# Redesigning an antibody Fv against archaeal Gar1

The target is the H/ACA RNA-protein complex protein Gar1, from the TACK group of archaea: MRKIGRIEKVTRSRNFLVKAEGVIFSDPKDAPILSEDLRMLGIVRDVIGPVDSPYLLVKILVPLDKASEFVGKDVYMPSSKKEWRTLSEKIKREF

The starting antibody, with VH and VL each numbered straight along the chain as shown: VH: QVQLVESGPEMRKPGESLKISCKTSGYSLNDHAMAWVRQLPGKGLQWMGIIDPGDSYIRYHPSVQGHVTMSTDSSLTTAYLQWSSLKASDTGIYYCARVGEGKGFQFALDSWGQGTLVTVSS VL: DIQLTQSPDSLAVSLGERATINCKSSQSLLAKLLGVQKLAWYQHKSGQPPKLLFFWAYVQHSGVSDRFSGSGSGTDFTLTIDNLQAEDVALYYCQHLSRKGSNFGQGTKLEIK

In silico complex, binder last:
Amino acid sequence: MRKIGRIEKVTRSRNFLVKAEGVIFSDPKDAPILSEDLRMLGIVRDVIGPVDSPYLLVKILVPLDKASEFVGKDVYMPSSKKEWRTLSEKIKREF
Amino acid sequence: QVQLVESGPEMRKPGESLKISCKTSGYSLNDHAMAWVRQLPGKGLQWMGIIDPGDSYIRYHPSVQGHVTMSTDSSLTTAYLQWSSLKASDTGIYYCARVGEGKGFQFALDSWGQGTLVTVSS
Amino acid sequence: DIQLTQSPDSLAVSLGERATINCKSSQSLLAKLLGVQKLAWYQHKSGQPPKLLFFWAYVQHSGVSDRFSGSGSGTDFTLTIDNLQAEDVALYYCQHLSRKGSNFGQGTKLEIK
């Protein structure tokens, strides 16, 4: 798992605004956003802001009345295609 | 942008075969599973099964196992539901529906075809 | 095999009032790895395909009015429609989210009183 940024705020449109750390090289649209303990927090919907200081617009998947508790927390994504496949297979087995 | 367009209404007699189609656009067929859901006369929605072309996964509801076949053709961007021998009790509306999997693991039916009416009578 | 029971089978609610639809599952719908509830809600209007309202019990799908809300966990789930409008007349279904074998609830018919 790779740290990708930090939740900066909850928007009026029910998204997390995540300040990204570093350059986004691949299209992150629909990518999962996880907590440090690997809980699903959201899904990337868009990349916005300046090219050298991008933000991720993340649809909130936690209960909205608890969303503000995540402001300031670090968020994570799989760091490789192999890690992604492994996580994906584990998730699919629960459904 | 995501669209599922089903084949037109069908009329058949018991014992006849039928293959209906669900043409997809606006996404890659291999990136999402497809479910089939039917509504028989006077009944609610019934999940019939799921086919995932990405990992060759297929599962039928026990009530239709052995009676129907689901398949996909990636070159035609189309999913199929097929009967080798229809029964009068198969009369109903048949929906294809995309499983919203993507990277977010939604697993709900987030896009639906318009439904195919299948009428089976003597 | 997971069974879903909706209540009531039908209800009539006055315009502008609140409609409440319950769905109870025979087993917990918690997906432990993700921490989400394996339940969705659908609206089915006559002559149209079903429409996804909520997934994971409480996550609103795109284009769904904020008058709708989903809640619950484990085995007990609720769909709430505030400020009921005429266009909300429909059948409503819950669904257990599964790749292995899924079921819908029996449906709840919502009418204007």

Everything here is computed, not measured: the structures are predictions, and the effect of each sequence change is inferred from how well the modelled interface scores.

## 1. VH E101D

The starting design is the current lead. The first swap is E101D, in the third CDR loop of VH, where E101 forms a salt bridge with the target's K92. The swap keeps the negative charge but shortens the side chain.

This mutant is predicted to be tolerated, scoring about level with the lead, which stays as it is. D101 makes no steady contact with the target, and VL F55 loses its packing on the target's L61. Perhaps the loss costs little because VH D55 also pairs with K92 in the lead.

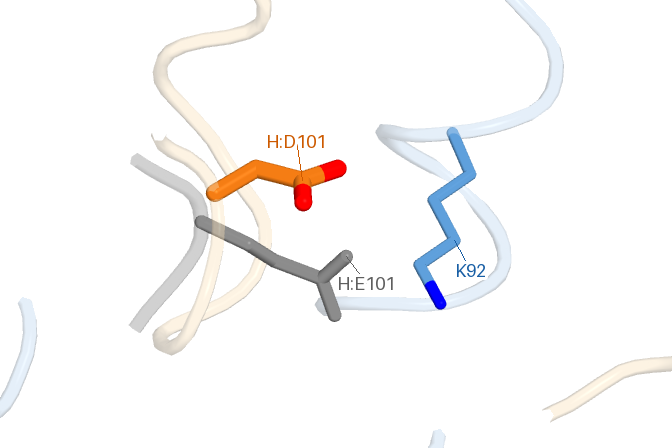
VH E101D beside the target's K92, with the old side chain in gray, the new one in orange and the target in blue. Each close-up shows one of several predicted models, with close polar atoms joined by dashes; the description keeps to bonds found in a majority of the models.

## 2. VH F107M

Next comes F107M, in the same VH loop. F107 packs against three target residues, I91, K92 and F95, and the swap trades its aromatic ring for a flexible, still nonpolar chain.

Again the score hardly moves: the swap is predicted to be tolerated, and the lead is unchanged. M107 keeps its packing on K92 and F95 but gives up I91, while VL A31 loses contact with F95. Methionine is probably greasy enough to stand in for much of the ring.

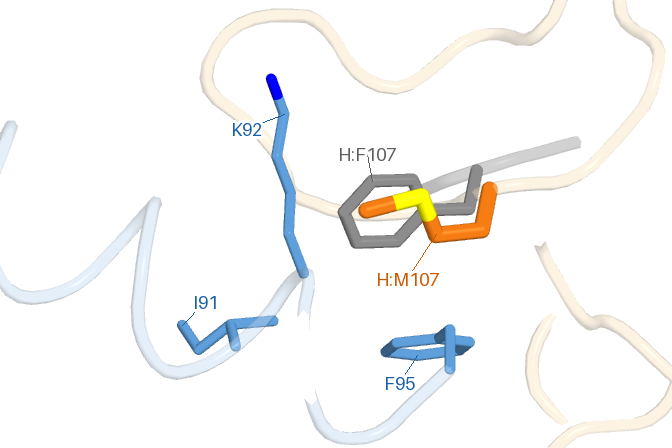
VH F107M with the target's I91, K92 and F95.

## 3. VH D52W and F105S, VL L33D and Y58F

This mutant carries four swaps. In VH, D52W replaces a second-loop acid that only grazes the target's K92, and F105S replaces a ring packed on W84, S88 and I91. In VL, L33D changes a first-loop leucine that packs on K90 and I91 and whose backbone hydrogen-bonds to E94. Y58F changes a second-loop tyrosine that packs on V62 and P63.

Together they are predicted to be damaging, so none is kept. W52 and S105 have no steady target contact, F58 shifts to L61, and D33 sits near E94, acid beside acid. That repulsion and the lost ring at 105 may both contribute, but the combination can't tell us how much.

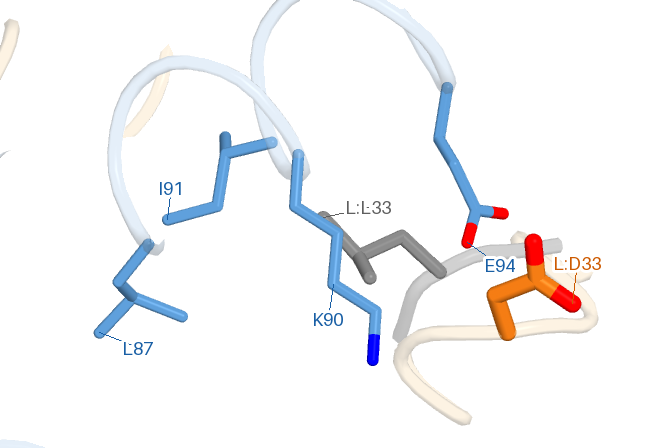
VL L33D with the target's L87, K90, I91 and E94.

## 4. VL G35K

Now a single swap, G35K, in the first CDR loop of VL. G35 has no side chain to offer and makes only slight contact with the target's R39.

The mutant is predicted to be advantageous. It scores above the lead and replaces it, so K35 is carried forward. K35 now packs along R39, and elsewhere VH D52 gains a salt bridge with K92. The longer side chain gives the loop more reach, but two positive charges side by side are not an obvious benefit, so the contacts explain the gain only in part.

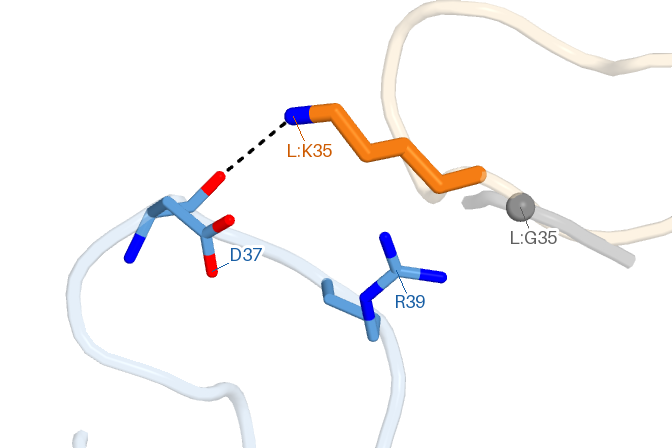
VL G35K with the target's D37 and R39.

## 5. VH F105N

With K35 in place, we return to VH position 105, this time alone. F105 in the current lead packs on the target's P32, M40, S88 and I91. F105N puts a small polar amide where that ring was.

The swap is predicted to be tolerated, roughly matching the lead, which remains. Yet N105 only brushes S88 and I91, and two VL contacts also go: A31 with F95 and V36 with M40. The contacts do not explain why losing so much packing costs so little.

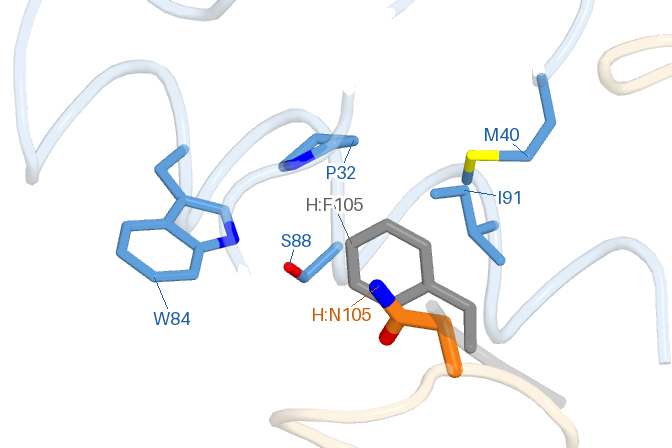
VH F105N with the target's P32, M40, W84, S88 and I91.

## 6. VH F107D, VL L33R, Y58E and S98F

Four swaps again. VH F107D alters the ring on I91, K92 and F95. VL L33R alters the leucine packed on K90 and I91, Y58E the tyrosine on V62 and P63, and S98F a third-loop serine whose side chain hydrogen-bonds to the backbone of the target's F95.

The prediction is strongly damaging, and the lead stands. The model can't settle on a reliable placement for this mutant, so there are no new contacts to interpret. Three of the swaps put charge where nonpolar packing had been, a plausible cause, though no single swap can be blamed.

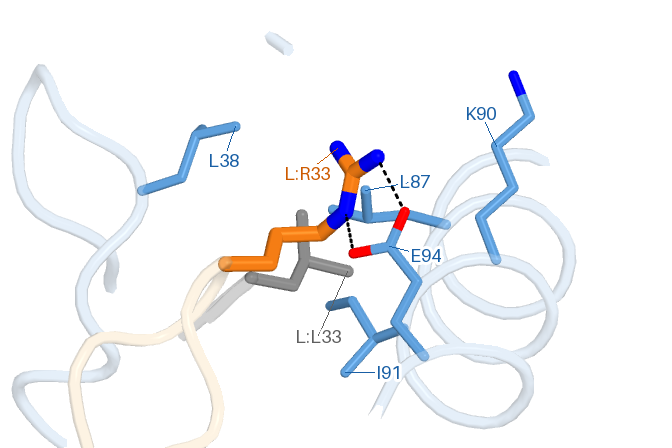
VL L33R with the target's L38, L87, K90, I91 and E94.

## 7. VL L97W

L97 sits in the third CDR loop of VL and packs on the target's F95. L97W offers that phenylalanine a much larger aromatic partner.

The mutant scores below the current lead and is set aside as damaging. W97 does still pack on F95, and R99 joins it there. But K100 loses both its packing on F95 and its side-chain hydrogen bond to the backbone of R93, and V36 lets go of M40. The likely reason is bulk: the indole seems to disturb its neighbours more than it adds.

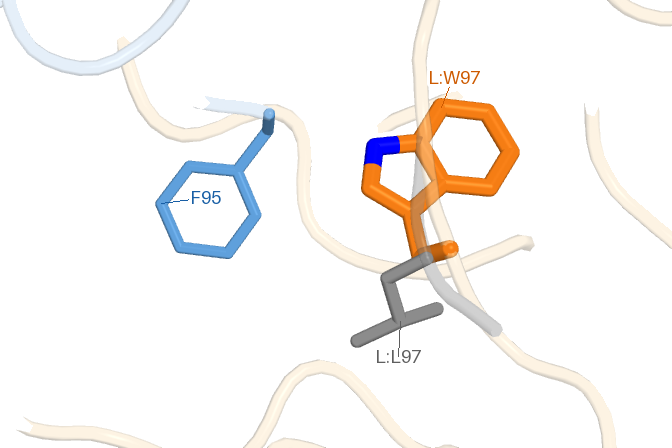
VL L97W with the target's F95.

## 8. VH D52N, G104S and F105Y, VL L33R

In this mutant, D52N removes the charge that pairs with the target's K92. G104S alters a third-loop glycine lying lightly against D30, M40 and I43. F105Y adds a hydroxyl to the ring on P32, M40, S88 and I91, and VL L33R replaces the leucine on K90 and I91.

The set is predicted to be strongly damaging, and nothing is carried over. Y105 does gain hydrogen bonds to W84 and S88, and R33 packs on E94. Against that, N52 has no steady contact and VL L34 loses its backbone pairing with M40. Losing an acid opposite K92 may matter, but the swaps are not separated.

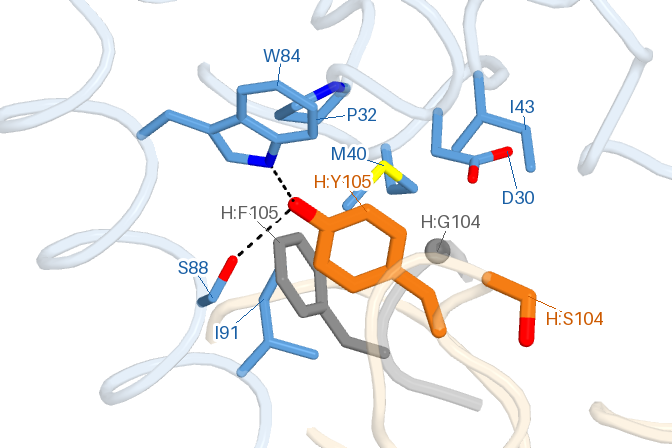
VH F105Y and G104S with the target's D30, P32, M40, I43, W84, S88 and I91.

## 9. VL F55R

F55 belongs to the VL framework, just before the second CDR loop, and packs on the target's L61. F55R swaps a nonpolar ring for a long, positively charged chain.

Predicted to be damaging, this one leaves the lead where it was. R55 no longer packs on L61 and instead sits near the target's K59, positive facing positive. VH F105 also loses S88. Lost nonpolar contact plus charge repulsion is a reasonable explanation.

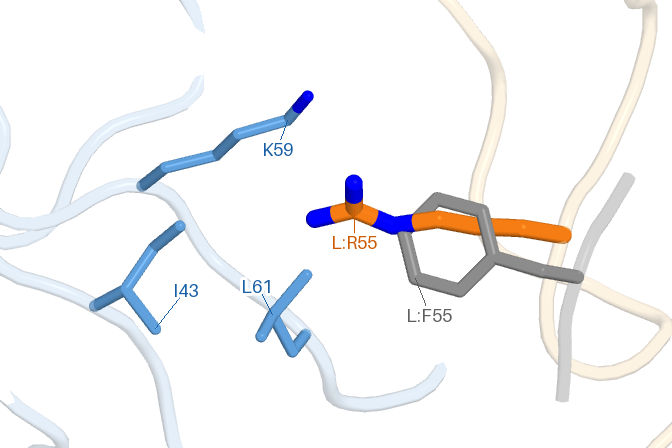
VL F55R with the target's I43, K59 and L61.

## 10. VH V99I

V99 lies at the start of the third VH loop and has no steady contact with the target. V99I adds a single carbon.

There is next to no change in score, so the swap counts as tolerated and the lead is kept. I99 doesn't reach the target either. A small nonpolar change away from the contact surface would be expected to do little.

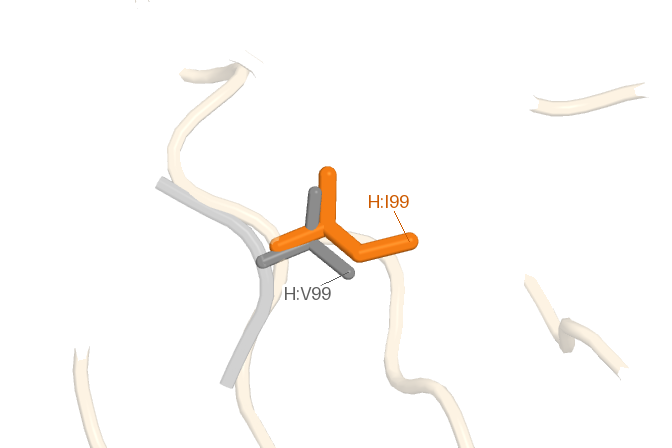
VH V99I, with no target residue close enough to be drawn.

## 11. VL V59W

In the second VL loop, V59 packs on the target's L61. V59W asks whether a far larger side chain can cover more of that patch.

It does cover more, but the mutant scores far below the lead and is predicted to be strongly damaging. W59 packs on K59, I60 and L61. Meanwhile VL L34 loses its backbone hydrogen bond with M40, and both V36 and VH F105 lose their packing on M40. The large side chain probably pushes the antibody into a poorer position.

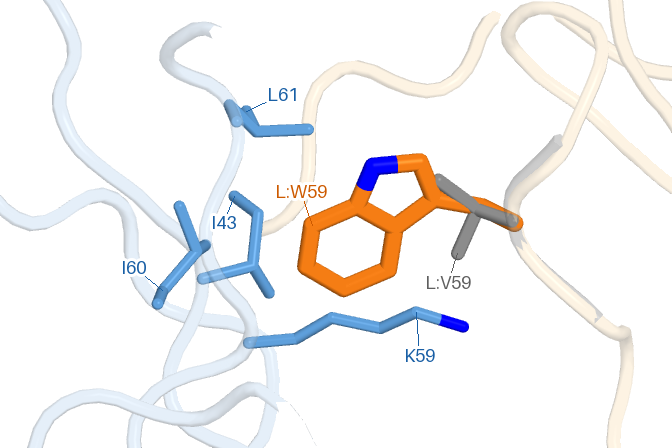
VL V59W with the target's I43, K59, I60 and L61, the old binder laid onto the new pose.

## 12. VL Y58F

Y58F now appears by itself. Y58 packs on the target's V62 and P63, and the swap removes only its hydroxyl group.

Small as it is, the change is predicted to be damaging, and the lead keeps its tyrosine. F58 packs on the same V62 and P63, so the contacts do not explain the drop. All we can infer is that the polar hydroxyl is worth something here.

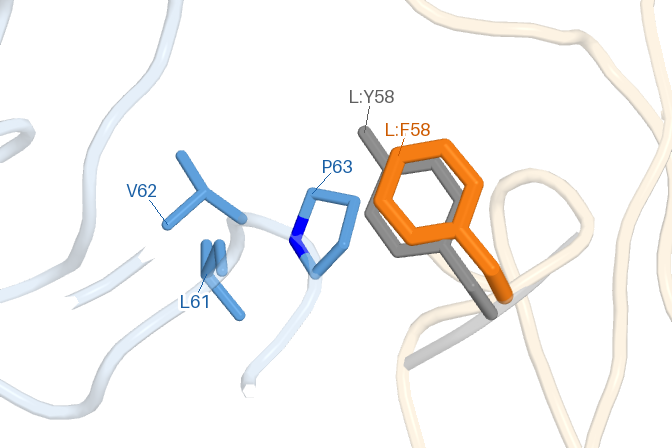
VL Y58F with the target's L61, V62 and P63.

## 13. VH G104Y

G104, in the third VH loop, rests lightly near the target's D30, M40 and I43. G104Y places a large aromatic side chain in that tight spot.

The outcome is strongly damaging by prediction, and G104 stays. No dependable arrangement of the complex emerges, so new contacts can't be described. The simplest inference is size: the tyrosine may be too big to fit.

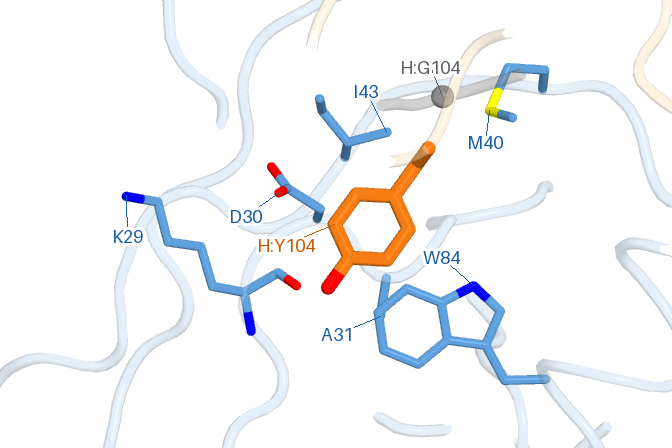
VH G104Y with the target's K29, D30, A31, M40, I43 and W84, the variant laid onto the earlier design's pose.

## 14. VH G104E, VL L34E, Y58D and R99K

Here G104E adds an acid at the same glycine. In VL, L34E changes a leucine that packs on the target's M40 and I91 and pairs backbone to backbone with M40. Y58D removes the tyrosine on V62 and P63. R99K trims a residue that packs on K92 despite the like charge and shares a backbone hydrogen bond with F95.

This mutant lands far below the lead, a strongly damaging prediction, and the model again gives no trustworthy placement. Acids in place of nonpolar packing at 34 and 58 are likely contributors, but the four effects remain tangled.

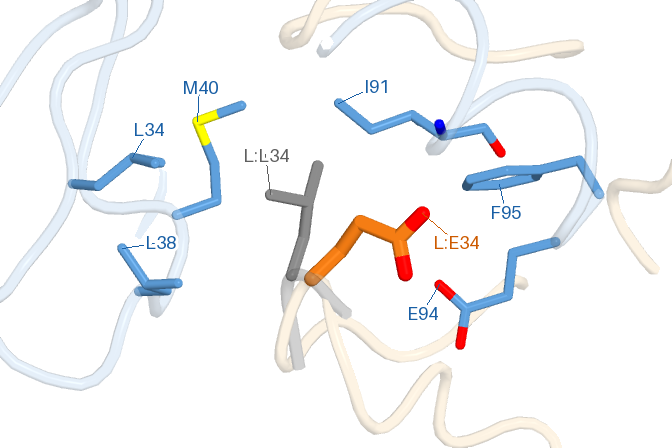
VL L34E with the target's L34, L38, M40, I91, E94 and F95, the variant laid onto the earlier design's pose.

## 15. VH G102V and Q106M, VL V59L and K100Y

VH G102V and Q106M alter two third-loop residues that lie only lightly against the target, near D30 and F95 respectively. VL V59L enlarges the valine on L61, and K100Y replaces a lysine that packs on F95 and whose side chain hydrogen-bonds to the backbone of R93.

As a group they are predicted to be damaging, and the lead is retained. Locally, things look fine: V102 packs on D30 and I43, L59 holds L61, and Y100 keeps the hydrogen bond and packs on R93 and F95. But VH F105 loses S88, and F107 loses K92. Those losses may outweigh the gains, though which swap causes them is unclear.

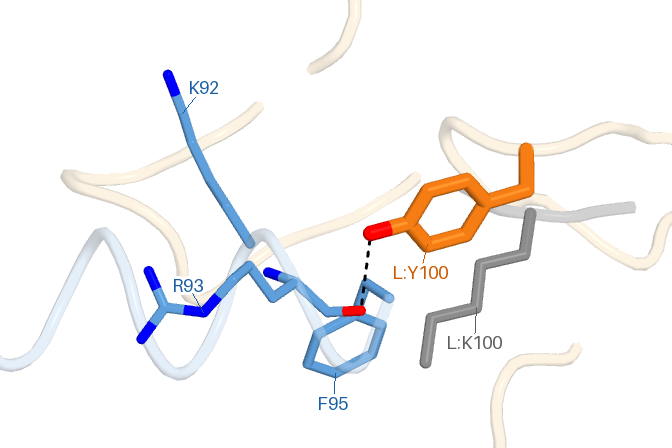
VL K100Y with the target's K92, R93 and F95.

## 16. VH F107R

Position 107 gets an arginine, alone. F107 packs on the target's I91, K92 and F95, so F107R brings a positive charge close to K92.

The lead neither gains nor loses: F107R is predicted to be tolerated and is not adopted. R107 packs on F95, and its side chain hydrogen-bonds to that residue's backbone, while I91 and K92 are released. VL K38 and S98 each lose a backbone-directed hydrogen bond. The new hydrogen bond may roughly pay for the lost packing.

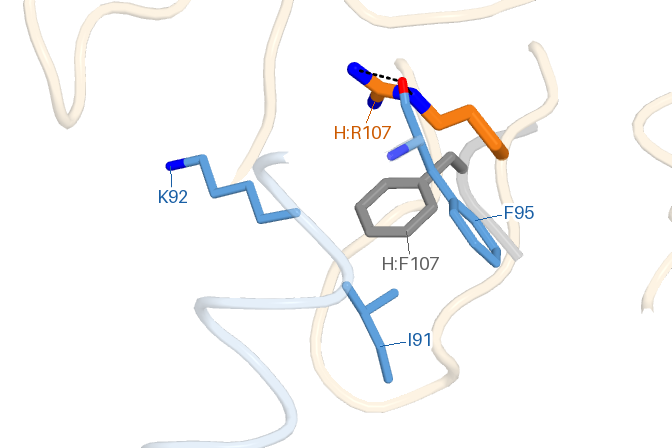
VH F107R with the target's I91, K92 and F95.

## 17. VH G104L

Back to G104, still lying lightly near D30, M40 and I43. G104L gives it a nonpolar side chain of moderate size.

This mutant is predicted to be advantageous. It scores above the lead and takes its place, so L104 is carried forward with K35. L104 packs on the target's I43, nonpolar against nonpolar, which probably accounts for some of the gain. Leucine is also less bulky than tyrosine, which fared badly at this position.

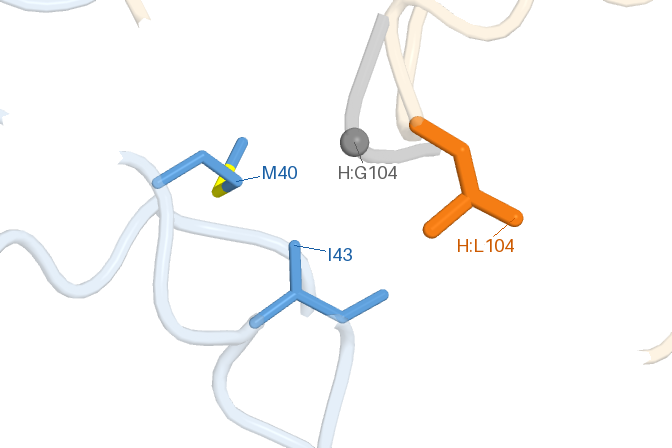
VH G104L with the target's M40 and I43.

## 18. VH L104G, VL A31F, K32P and G101L

Four swaps on the new lead. VH L104G undoes the previous change, giving up the leucine on I43. In the first VL loop, A31F enlarges an alanine that just grazes the target's E94, and K32P replaces a lysine whose backbone hydrogen-bonds to E94. G101L, in the third VL loop, changes a glycine with no steady target contact.

Together they are predicted to be advantageous, and this mutant becomes the lead with all four swaps. F31 packs on I91, E94 and F95, while P32 and L101 make no steady contact. The side chains of VL K38 and R99 now hydrogen-bond to the backbones of F95 and K92. The new aromatic packing is the most visible gain, but the swaps were never tested apart.

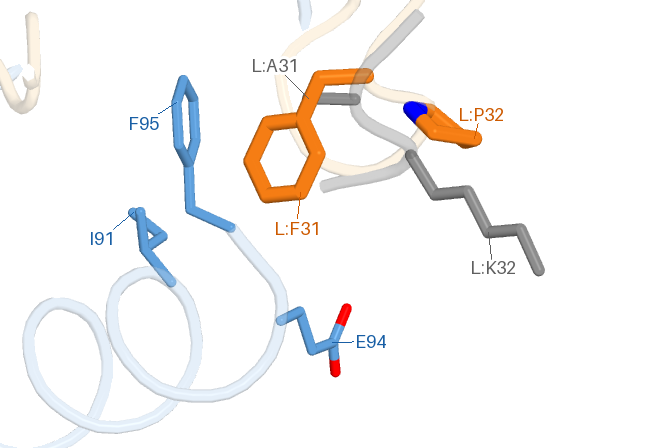
VL A31F and K32P with the target's I91, E94 and F95.

## The best design and what Gar1 wants

The mutant from trial 18 is the best overall, predicted to score far above the start. It differs from it by four VL swaps, A31F, K32P, G35K and G101L: VH: QVQLVESGPEMRKPGESLKISCKTSGYSLNDHAMAWVRQLPGKGLQWMGIIDPGDSYIRYHPSVQGHVTMSTDSSLTTAYLQWSSLKASDTGIYYCARVGEGKGFQFALDSWGQGTLVTVSS VL: DIQLTQSPDSLAVSLGERATINCKSSQSLLFPLLKVQKLAWYQHKSGQPPKLLFFWAYVQHSGVSDRFSGSGSGTDFTLTIDNLQAEDVALYYCQHLSRKLSNFGQGTKLEIK

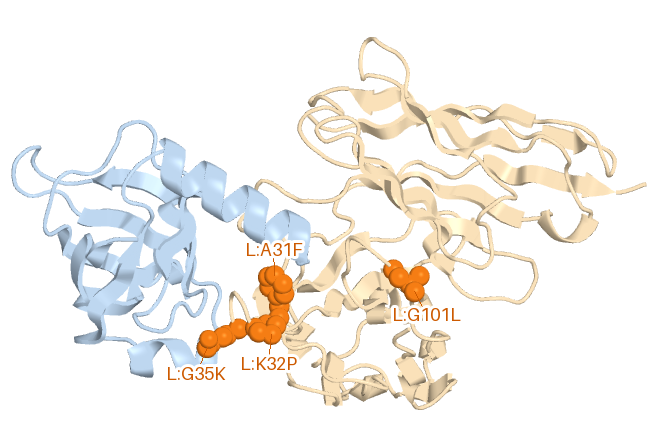
The whole final complex, with the target in pale blue, the binder in pale orange and the side chains that differ from the start as orange spheres.

What do the predictions favor? First, nonpolar cover for the target's I91 and F95, from VL F31, L33, L34 and L97 and from VH F107. VH 107 is forgiving, since methionine and arginine are tolerated, and so is 105, where asparagine is. VL L97 should not grow to tryptophan.

Second, acids facing the target's K92: VH D52, D55 and E101 all pair with it in the final model. E101D shows that one such bridge can be spared, and the case for D52 rests only on combined swaps.

Third, a snug VL edge along L61, V62 and P63. Keep F55 nonpolar, V59 small and Y58 a tyrosine. At VL 35, lysine beats glycine. At VH 104, glycine and leucine both appear in successful designs, while tyrosine does not fit.

What to avoid is bulk in tight spots, positive charge near K59, and, with less certainty because those swaps came in groups, charge at VL 33, 34 and 58.